A protein surface that mixes greasy and charged groups sets a binder two tasks at once: covering nonpolar side chains, and doing so without stranding a charge away from water or a partner. The site here, on a restriction endonuclease from Streptomyces, is such a surface. It is largely helical, with alanines, leucines and valines lying among many arginines. All the structures are computed, and every effect on binding is a judgement drawn from a model's rating of the interface, with nothing measured.

The target sequence: MTYGSIVHDPTSSLDADIPLDRSLHEQLAATVLSWTPGDDSLPPTADIEQVALRLTGYANLLVREVQSTAMALPRDGQASTVAARTLAHIAIGEAIRRLSVPPVPGRHPLRVAQSQARLVRALHVALDRVLAAAPVSVTSP

The starting design, a 91-residue minibinder: MSKEDEELFDELFPPEFVEFLADDLDDDDDDDDDDDEKLLKYFASKLVIFIFRDLIKNGYKGDYSVINRLYREKKREFKKERKEYKKKKKQ

Backbone model:
Amino acid sequence: MTYGSIVHDPTSSLDADIPLDRSLHEQLAATVLSWTPGDDSLPPTADIEQVALRLTGYANLLVREVQSTAMALPRDGQASTVAARTLAHIAIGEAIRRLSVPPVPGRHPLRVAQSQARLVRALHVALDRVLAAAPVSVTSP
Amino acid sequence: MSKEDEELFDELFPPEFVEFLADDLDDDDDDDDDDDEKLLKYFASKLVIFIFRDLIKNGYKGDYSVINRLYREKKREFKKERKEYKKKKKQ
């Protein structure tokens, strides 16, 4: 069976359907942030690591949306557009930095997952600020 | 920091982003201290305000690499100053 070969789809149709489920990933991030070290109800370490990878993958796709949306902001020097861009670019820079470096060996998996959850929340906030600062497009084609 | 800057910051930088920045500041240098979450959030807020004002003052360019470079440089400078403050406090 070769069903694993589908991951190289260049159209990313599977990714396009999955990455924009914001409500799901907000719930996942909130769940991860609710976990307490030493709690008997914590998932197995492997499951925590898998959740961290999922949040990382979502963050990577969300970074592209934030960057594309921030690039569309007017360069008018207005405080709101400067602030939205600044917030977006700092969050993007952190996401890229974390994606380009493997996790620190020996770091507690829960802390890693919770850091990625905070990154996803920060990227969502950045996207919302960028969208709020963007002018509403008129419907003239 | 002026009152006008604080009001602008509160309108433009939501608490979730401050938490993210505090988490980022807590990453590497915080090996044995008594810093609490509130203190890290306060310093994260000041860092972003400083960067934001510097971009405005110098004619904002909107370039990712400029903003990212300023953030990394000021984060490093802030961590160095915080480390020196903690060293003197323990003496």

Each round swaps one or two binder residues in the template, the best design so far, and is compared with that template.

Round 1 is F17Q. Phe17, in the binder's second helix, rests against the target's Leu87, Ile90 and Ala91. Predicted binding is reduced, and the model no longer places the binder reliably. A polar amide is probably a poor cover for this nonpolar patch.

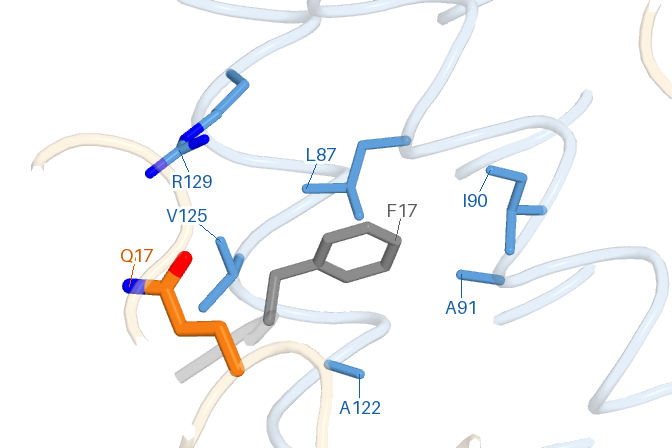
F17Q near target Leu87, Ile90 and Ala91, with the old side chain gray, the new one orange and the target's residues blue. Throughout, dashed lines are the polar contacts of just the one model drawn; only those that persist from model to model count as bonds in the text.

Round 2 tries F13P+F20P. Phe13, in a loop, touches target Leu87, while Phe20, in the second helix, lies against target Glu94, Leu119 and Ala122. The variant is predicted to bind far worse and has no dependable pose. Both rings are gone, and proline, lacking an amide hydrogen, may also disrupt the helix. The two effects cannot be separated.

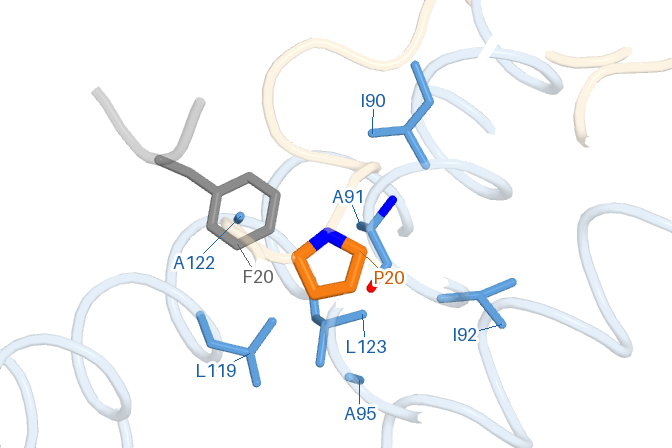
F20P, laid onto the earlier design's pose, near target Ala91, Leu119 and Ala122.

In round 3, F20Y adds a hydroxyl to that same ring beside target Leu119 and Ala122. Predicted binding is reduced, and the docking becomes uncertain. The pocket may lack either room or a hydrogen-bond partner for the added group.

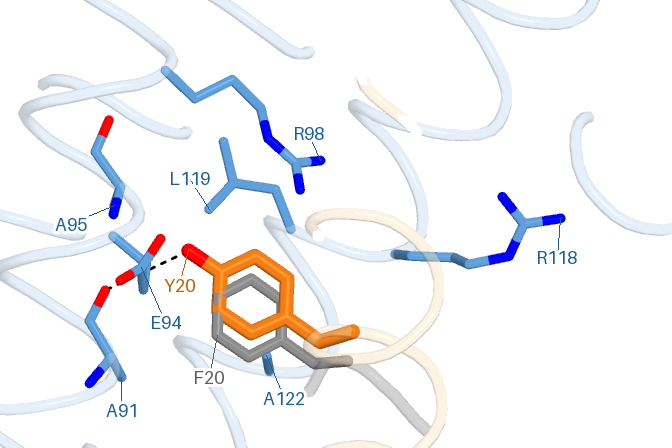
F20Y among target Glu94, Leu119 and Ala122.

Round 4 combines L12D+D24H. Leu12, in the first helix, contacts target Ala83. Asp24 forms a salt bridge with target Arg97 but also sits near the like-charged Glu94. Predicted binding is greatly reduced, with no trustworthy arrangement to inspect. Putting a charge against alanine could be costly, as could losing the bridge.

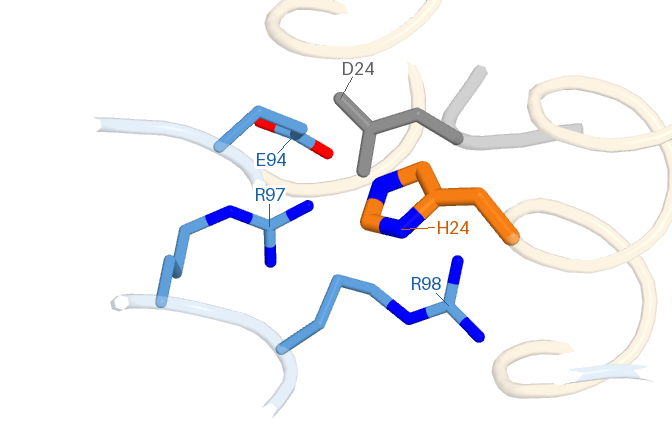
D24H beside target Glu94, Arg97 and Arg98.

Round 5, F17L, returns to the ring on target Leu87, Ile90 and Ala91. Predicted binding is essentially unchanged. Leu17 reaches only Leu87, while binder Glu16 gains contact with target Arg121, and Phe20 with target Arg118. Set beside glutamine, leucine suggests that nonpolar character matters more here than aromaticity. The swap is not kept.

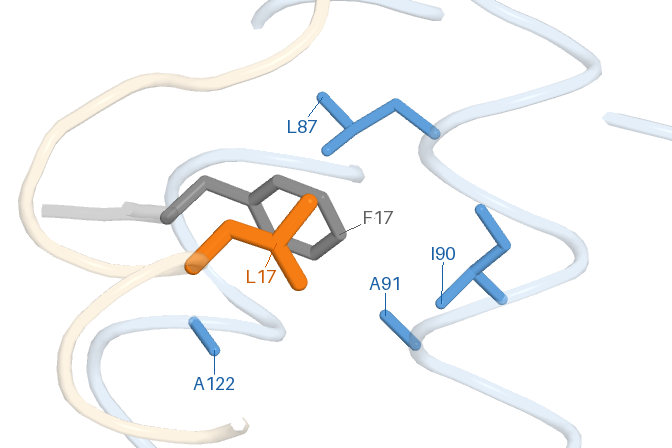
F17L facing target Leu87, Ile90, Ala91 and Ala122.

Round 6 pairs F20T+I51M. Phe20 occupies the pocket at target Leu119 and Ala122, whereas Ile51, in the third helix, only grazes target Thr86. This design is predicted to bind much worse, and its position is unresolved. Short, polar threonine probably fills the pocket poorly, though the methionine may contribute.

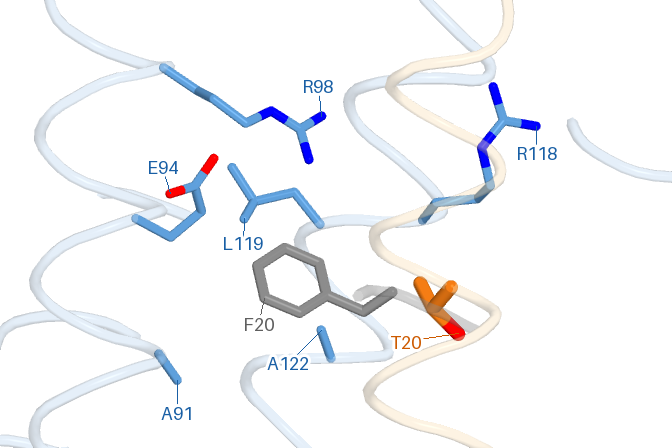
F20T near target Glu94, Leu119 and Ala122.

Round 7 makes two conservative swaps, E16D+Y60F. Glu16 leans on target Val125, and Tyr60, in a loop, on target Val82. Predicted binding stays about the same, so the template stands. Asp16 forms a salt bridge with target Arg121, while Phe60 has no lasting contact. A gain may be offsetting a loss, or both may be minor.

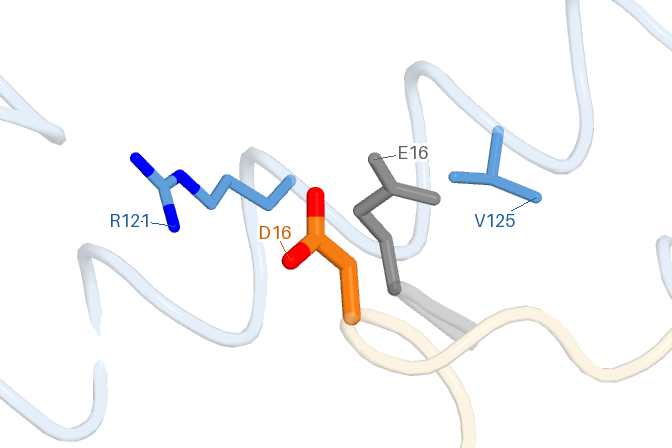
E16D with target Arg121 and Val125.

Round 8 is F52L+D63Y, at two positions with no persistent hold on the target. Predicted binding is reduced, and the pose becomes doubtful. The contacts do not explain this, although an effect on the binder's own fold is possible.

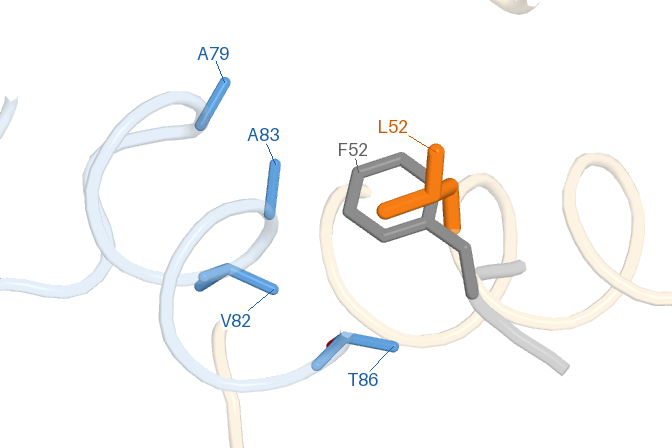
F52L near target Ala79, Val82, Ala83 and Thr86.

Round 9 brings E11D+E16R. Glu11 shares a backbone hydrogen bond with target Arg129, and Glu16 touches target Val125. The variant is predicted to bind worse, without a settled placement. Arg16 would put a positive charge near target Arg121, where aspartate was tolerated, so repulsion is plausible, but the swap at 11 is not tested alone.

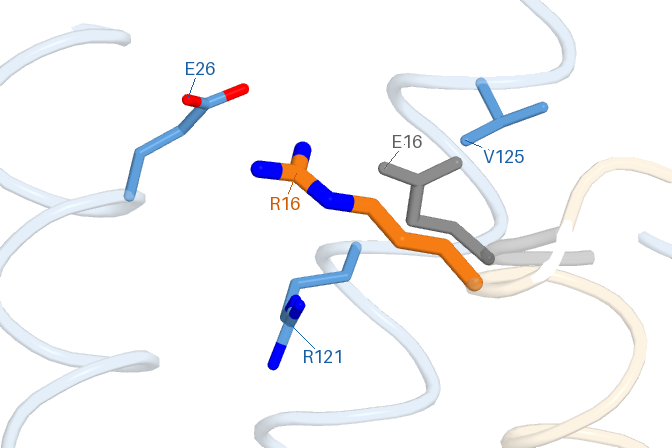
E16R near target Glu26, Arg121 and Val125.

Round 10 tests D23N+K75F. Asp23 bridges to target Arg98 and Arg118 and hydrogen-bonds to Ser115. Lys75, in the fourth helix, pairs with target Glu94, though it lies close to Arg97. Predicted binding is reduced, and no clear pose emerges. Both swaps remove a charge that had a partner, and either could be responsible.

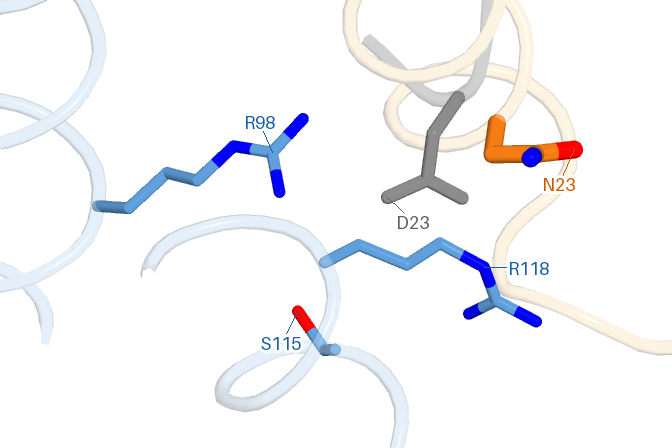
D23N among target Arg98, Ser115 and Arg118.

Round 11, D32V, alters an acidic loop at a residue with no regular target contact. Predicted binding is improved, and this design becomes the template. Val32 just brushes target Arg111. Binder Asp28 gains a backbone hydrogen bond with target Arg107, Tyr60 reaches target Ala79, and Glu16 moves from target Val125 to Arg121. Valine's own contact seems too light to explain the gain, so thinning a crowded run of negative charges may be helping the loop settle.

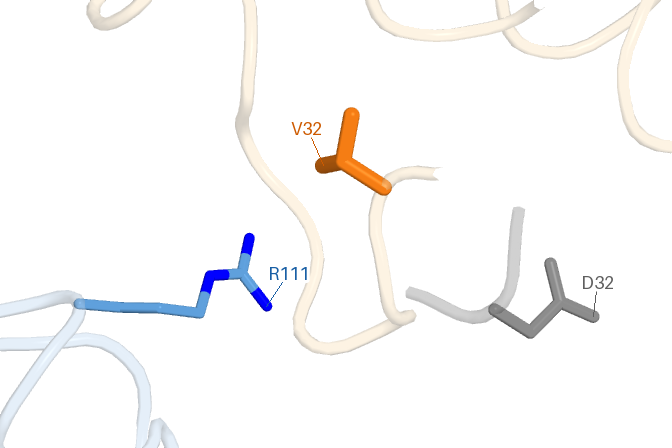
D32V near target Arg111, with the old binder laid onto the new pose.

Round 12 is F20H+Y64W. Phe20 now touches target Glu94, Arg98, Leu119 and Ala122, and Tyr64, in the fourth helix, lies on target Arg85 and His89. Predicted binding is sharply reduced, and the model cannot dock the variant with confidence. Histidine may be too polar for the pocket, in line with the tyrosine result, but tryptophan's bulk could also matter.

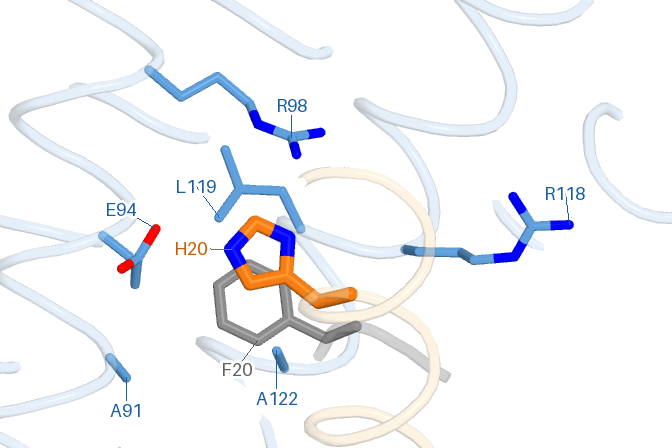
F20H among target Glu94, Arg98, Leu119 and Ala122.

Round 13 introduces D26T+L40A. Asp26 forms salt bridges with target Arg107 and Arg111, plus a backbone hydrogen bond with Arg107. Leu40 has no consistent target contact. The design is predicted to bind better, and both swaps enter the template. Thr26 has a backbone hydrogen bond with Arg111, while Ala40 stays off the target. Binder Phe17 gains target Ala122 and Phe20 gains Arg118, though some other contacts lapse. The second helix may be seating better, but neither swap can take the credit alone. Evidently these salt bridges are dispensable in the model.

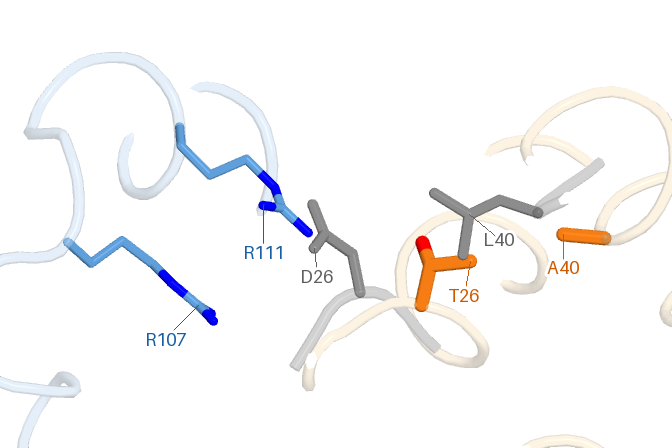
D26T+L40A, with target Arg107 and Arg111.

Round 14 tries F17L+K75Y. Phe17 covers target Leu87, Ile90, Ala91 and Ala122, and Lys75 still pairs with target Glu94. Predicted binding is greatly reduced. Leu17 keeps all but Ala122, Tyr75 finds no stable partner, and the binder shifts, losing salt bridges from its Asp24 to target Arg98 and its Asp30 to target Arg111. Since F17L alone was neutral, suspicion falls on the loss of Lys75, although the template has changed since that test.

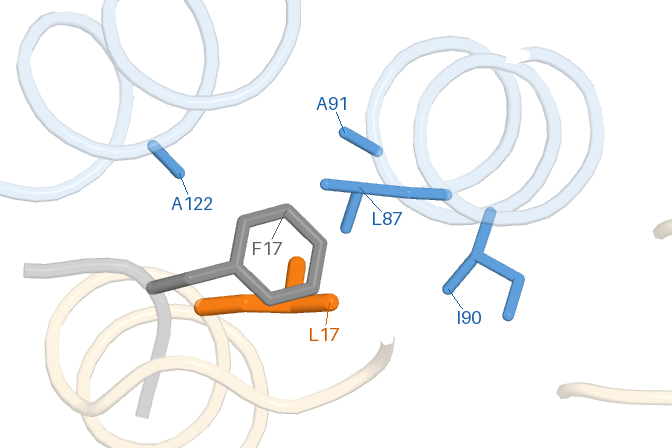
F17L against target Leu87, Ile90, Ala91 and Ala122.

In round 15 the swaps are D30N+Y64R. Asp30 bridges to target Arg107 and Arg111, while Tyr64 hydrogen-bonds to target Arg85 and rests on it and His89. Predicted binding hardly moves, and neither swap is kept. Asn30 has a backbone hydrogen bond with Arg111, and Arg64 retains only His89. New hydrogen bonds elsewhere, including binder Thr26 to target Arg111, may make up the losses.

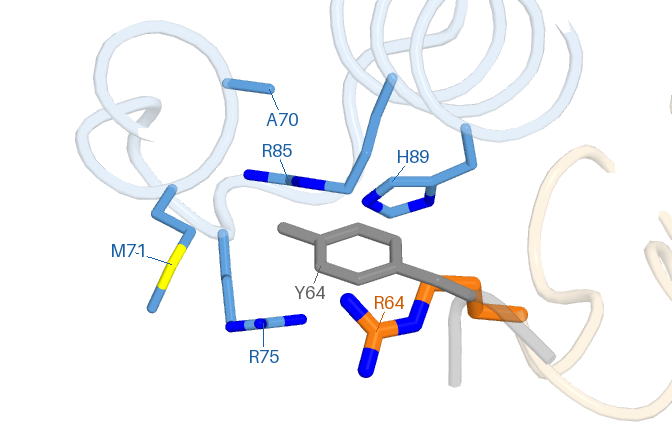
Y64R near target Arg85 and His89.

Round 16 is D27E+I56Y. Asp27 has a salt bridge with target Arg97 and a backbone hydrogen bond with Arg107, and Ile56 touches target Val82. Predicted binding is about level, leaving the template as it is. Glu27 preserves both interactions, and Tyr56 extends to target Ala79 as well. These positions seem to accept longer side chains without a net gain.

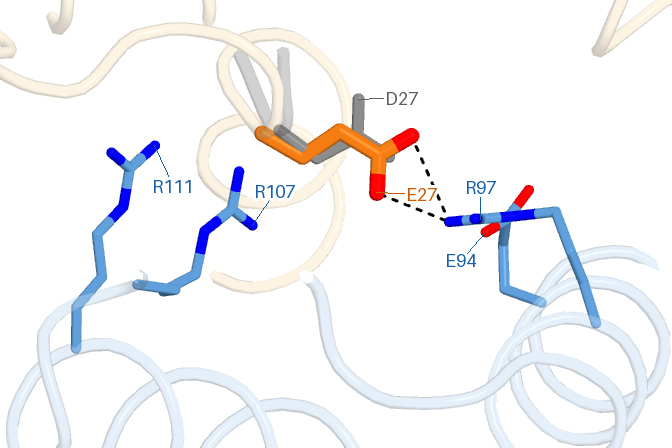
D27E near target Arg97 and Arg107.

Round 17 combines F20L+E37F. Phe20 by now contacts target Ala91, Glu94, Arg98, Arg118, Leu119 and Ala122, while Glu37, in the third helix, makes no sustained contact. Predicted binding is improved, and the pair is carried forward. Leu20 touches just the nonpolar Leu119 and Ala122. Phe37 lies against target Arg118, which also gains a salt bridge from binder Glu19. Leucine probably preserves the greasy contact while the new ring covers the arginine's flank, but their shares of the gain are unknown.

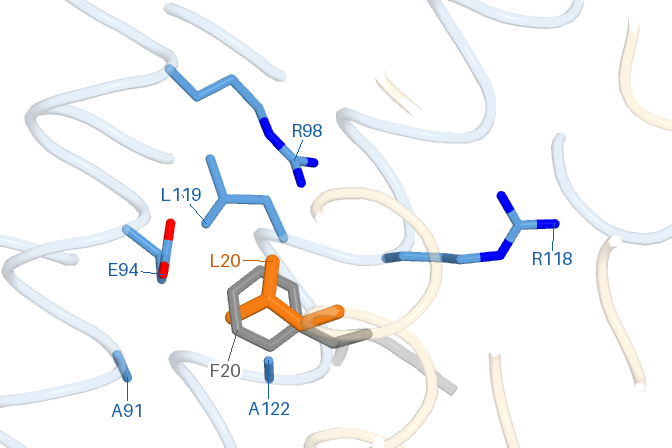
F20L among target Arg118, Leu119 and Ala122.

Round 18 applies F17Q to this template, where Phe17 sits on target Leu87, Ile90 and Ala91. The variant is predicted to bind worse. Gln17 holds only Leu87, and the bridge from binder Glu19 to target Arg118 disappears. Leucine had the same limited reach in round 5 without a penalty, so glutamine's polarity is the likelier fault.

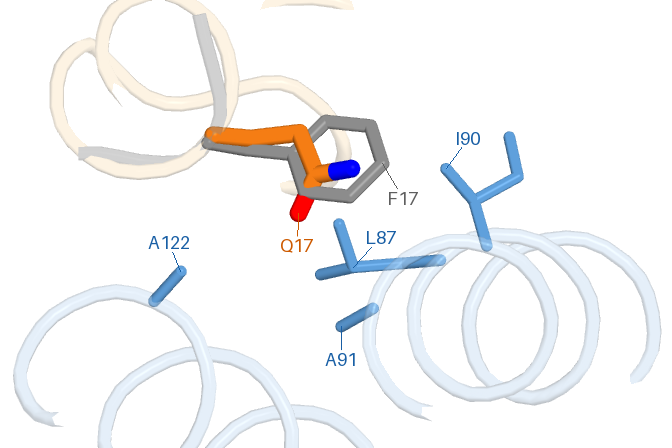
F17Q beside target Leu87, Ile90, Ala91 and Ala122.

The best design overall comes from round 17 and carries F20L+D26T+D32V+E37F+L40A. It is predicted to bind far better than the start, with a confidently modelled interface.

Its sequence: MSKEDEELFDELFPPEFVELLADDLTDDDDDVDDDDFKLAKYFASKLVIFIFRDLIKNGYKGDYSVINRLYREKKREFKKERKEYKKKKKQ

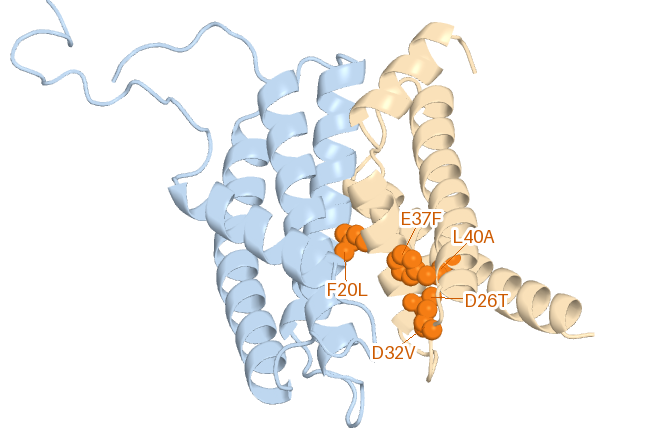
The final complex, with the target pale blue, the binder pale orange and the side chains that differ from the start as orange spheres.

The predictions favor a nonpolar center ringed by suitable partners for the target's charges. Binder position 17 wants a hydrophobic side chain, preferably the existing phenylalanine, on target Leu87, Ile90 and Ala91. Position 20 wants one on target Leu119 and Ala122, with leucine there and phenylalanine at 37, against target Arg118, the best combination tried. Binder Leu12 and Phe13 extend the nonpolar cover over target Ala83 and Leu87.

Around this center, the predictions favor keeping binder Asp23 between target Arg98 and Arg118, an acid at 16 near target Arg121, and Lys75 opposite target Glu94, though all of this rests on paired swaps. Avoid polar groups at 17 and 20, proline in the contact helix, and the assumption that every arginine calls for another acid. Near target Arg107 and Arg111, the favored design has neutral side chains at 26 and 32 and relies mainly on backbone hydrogen bonds.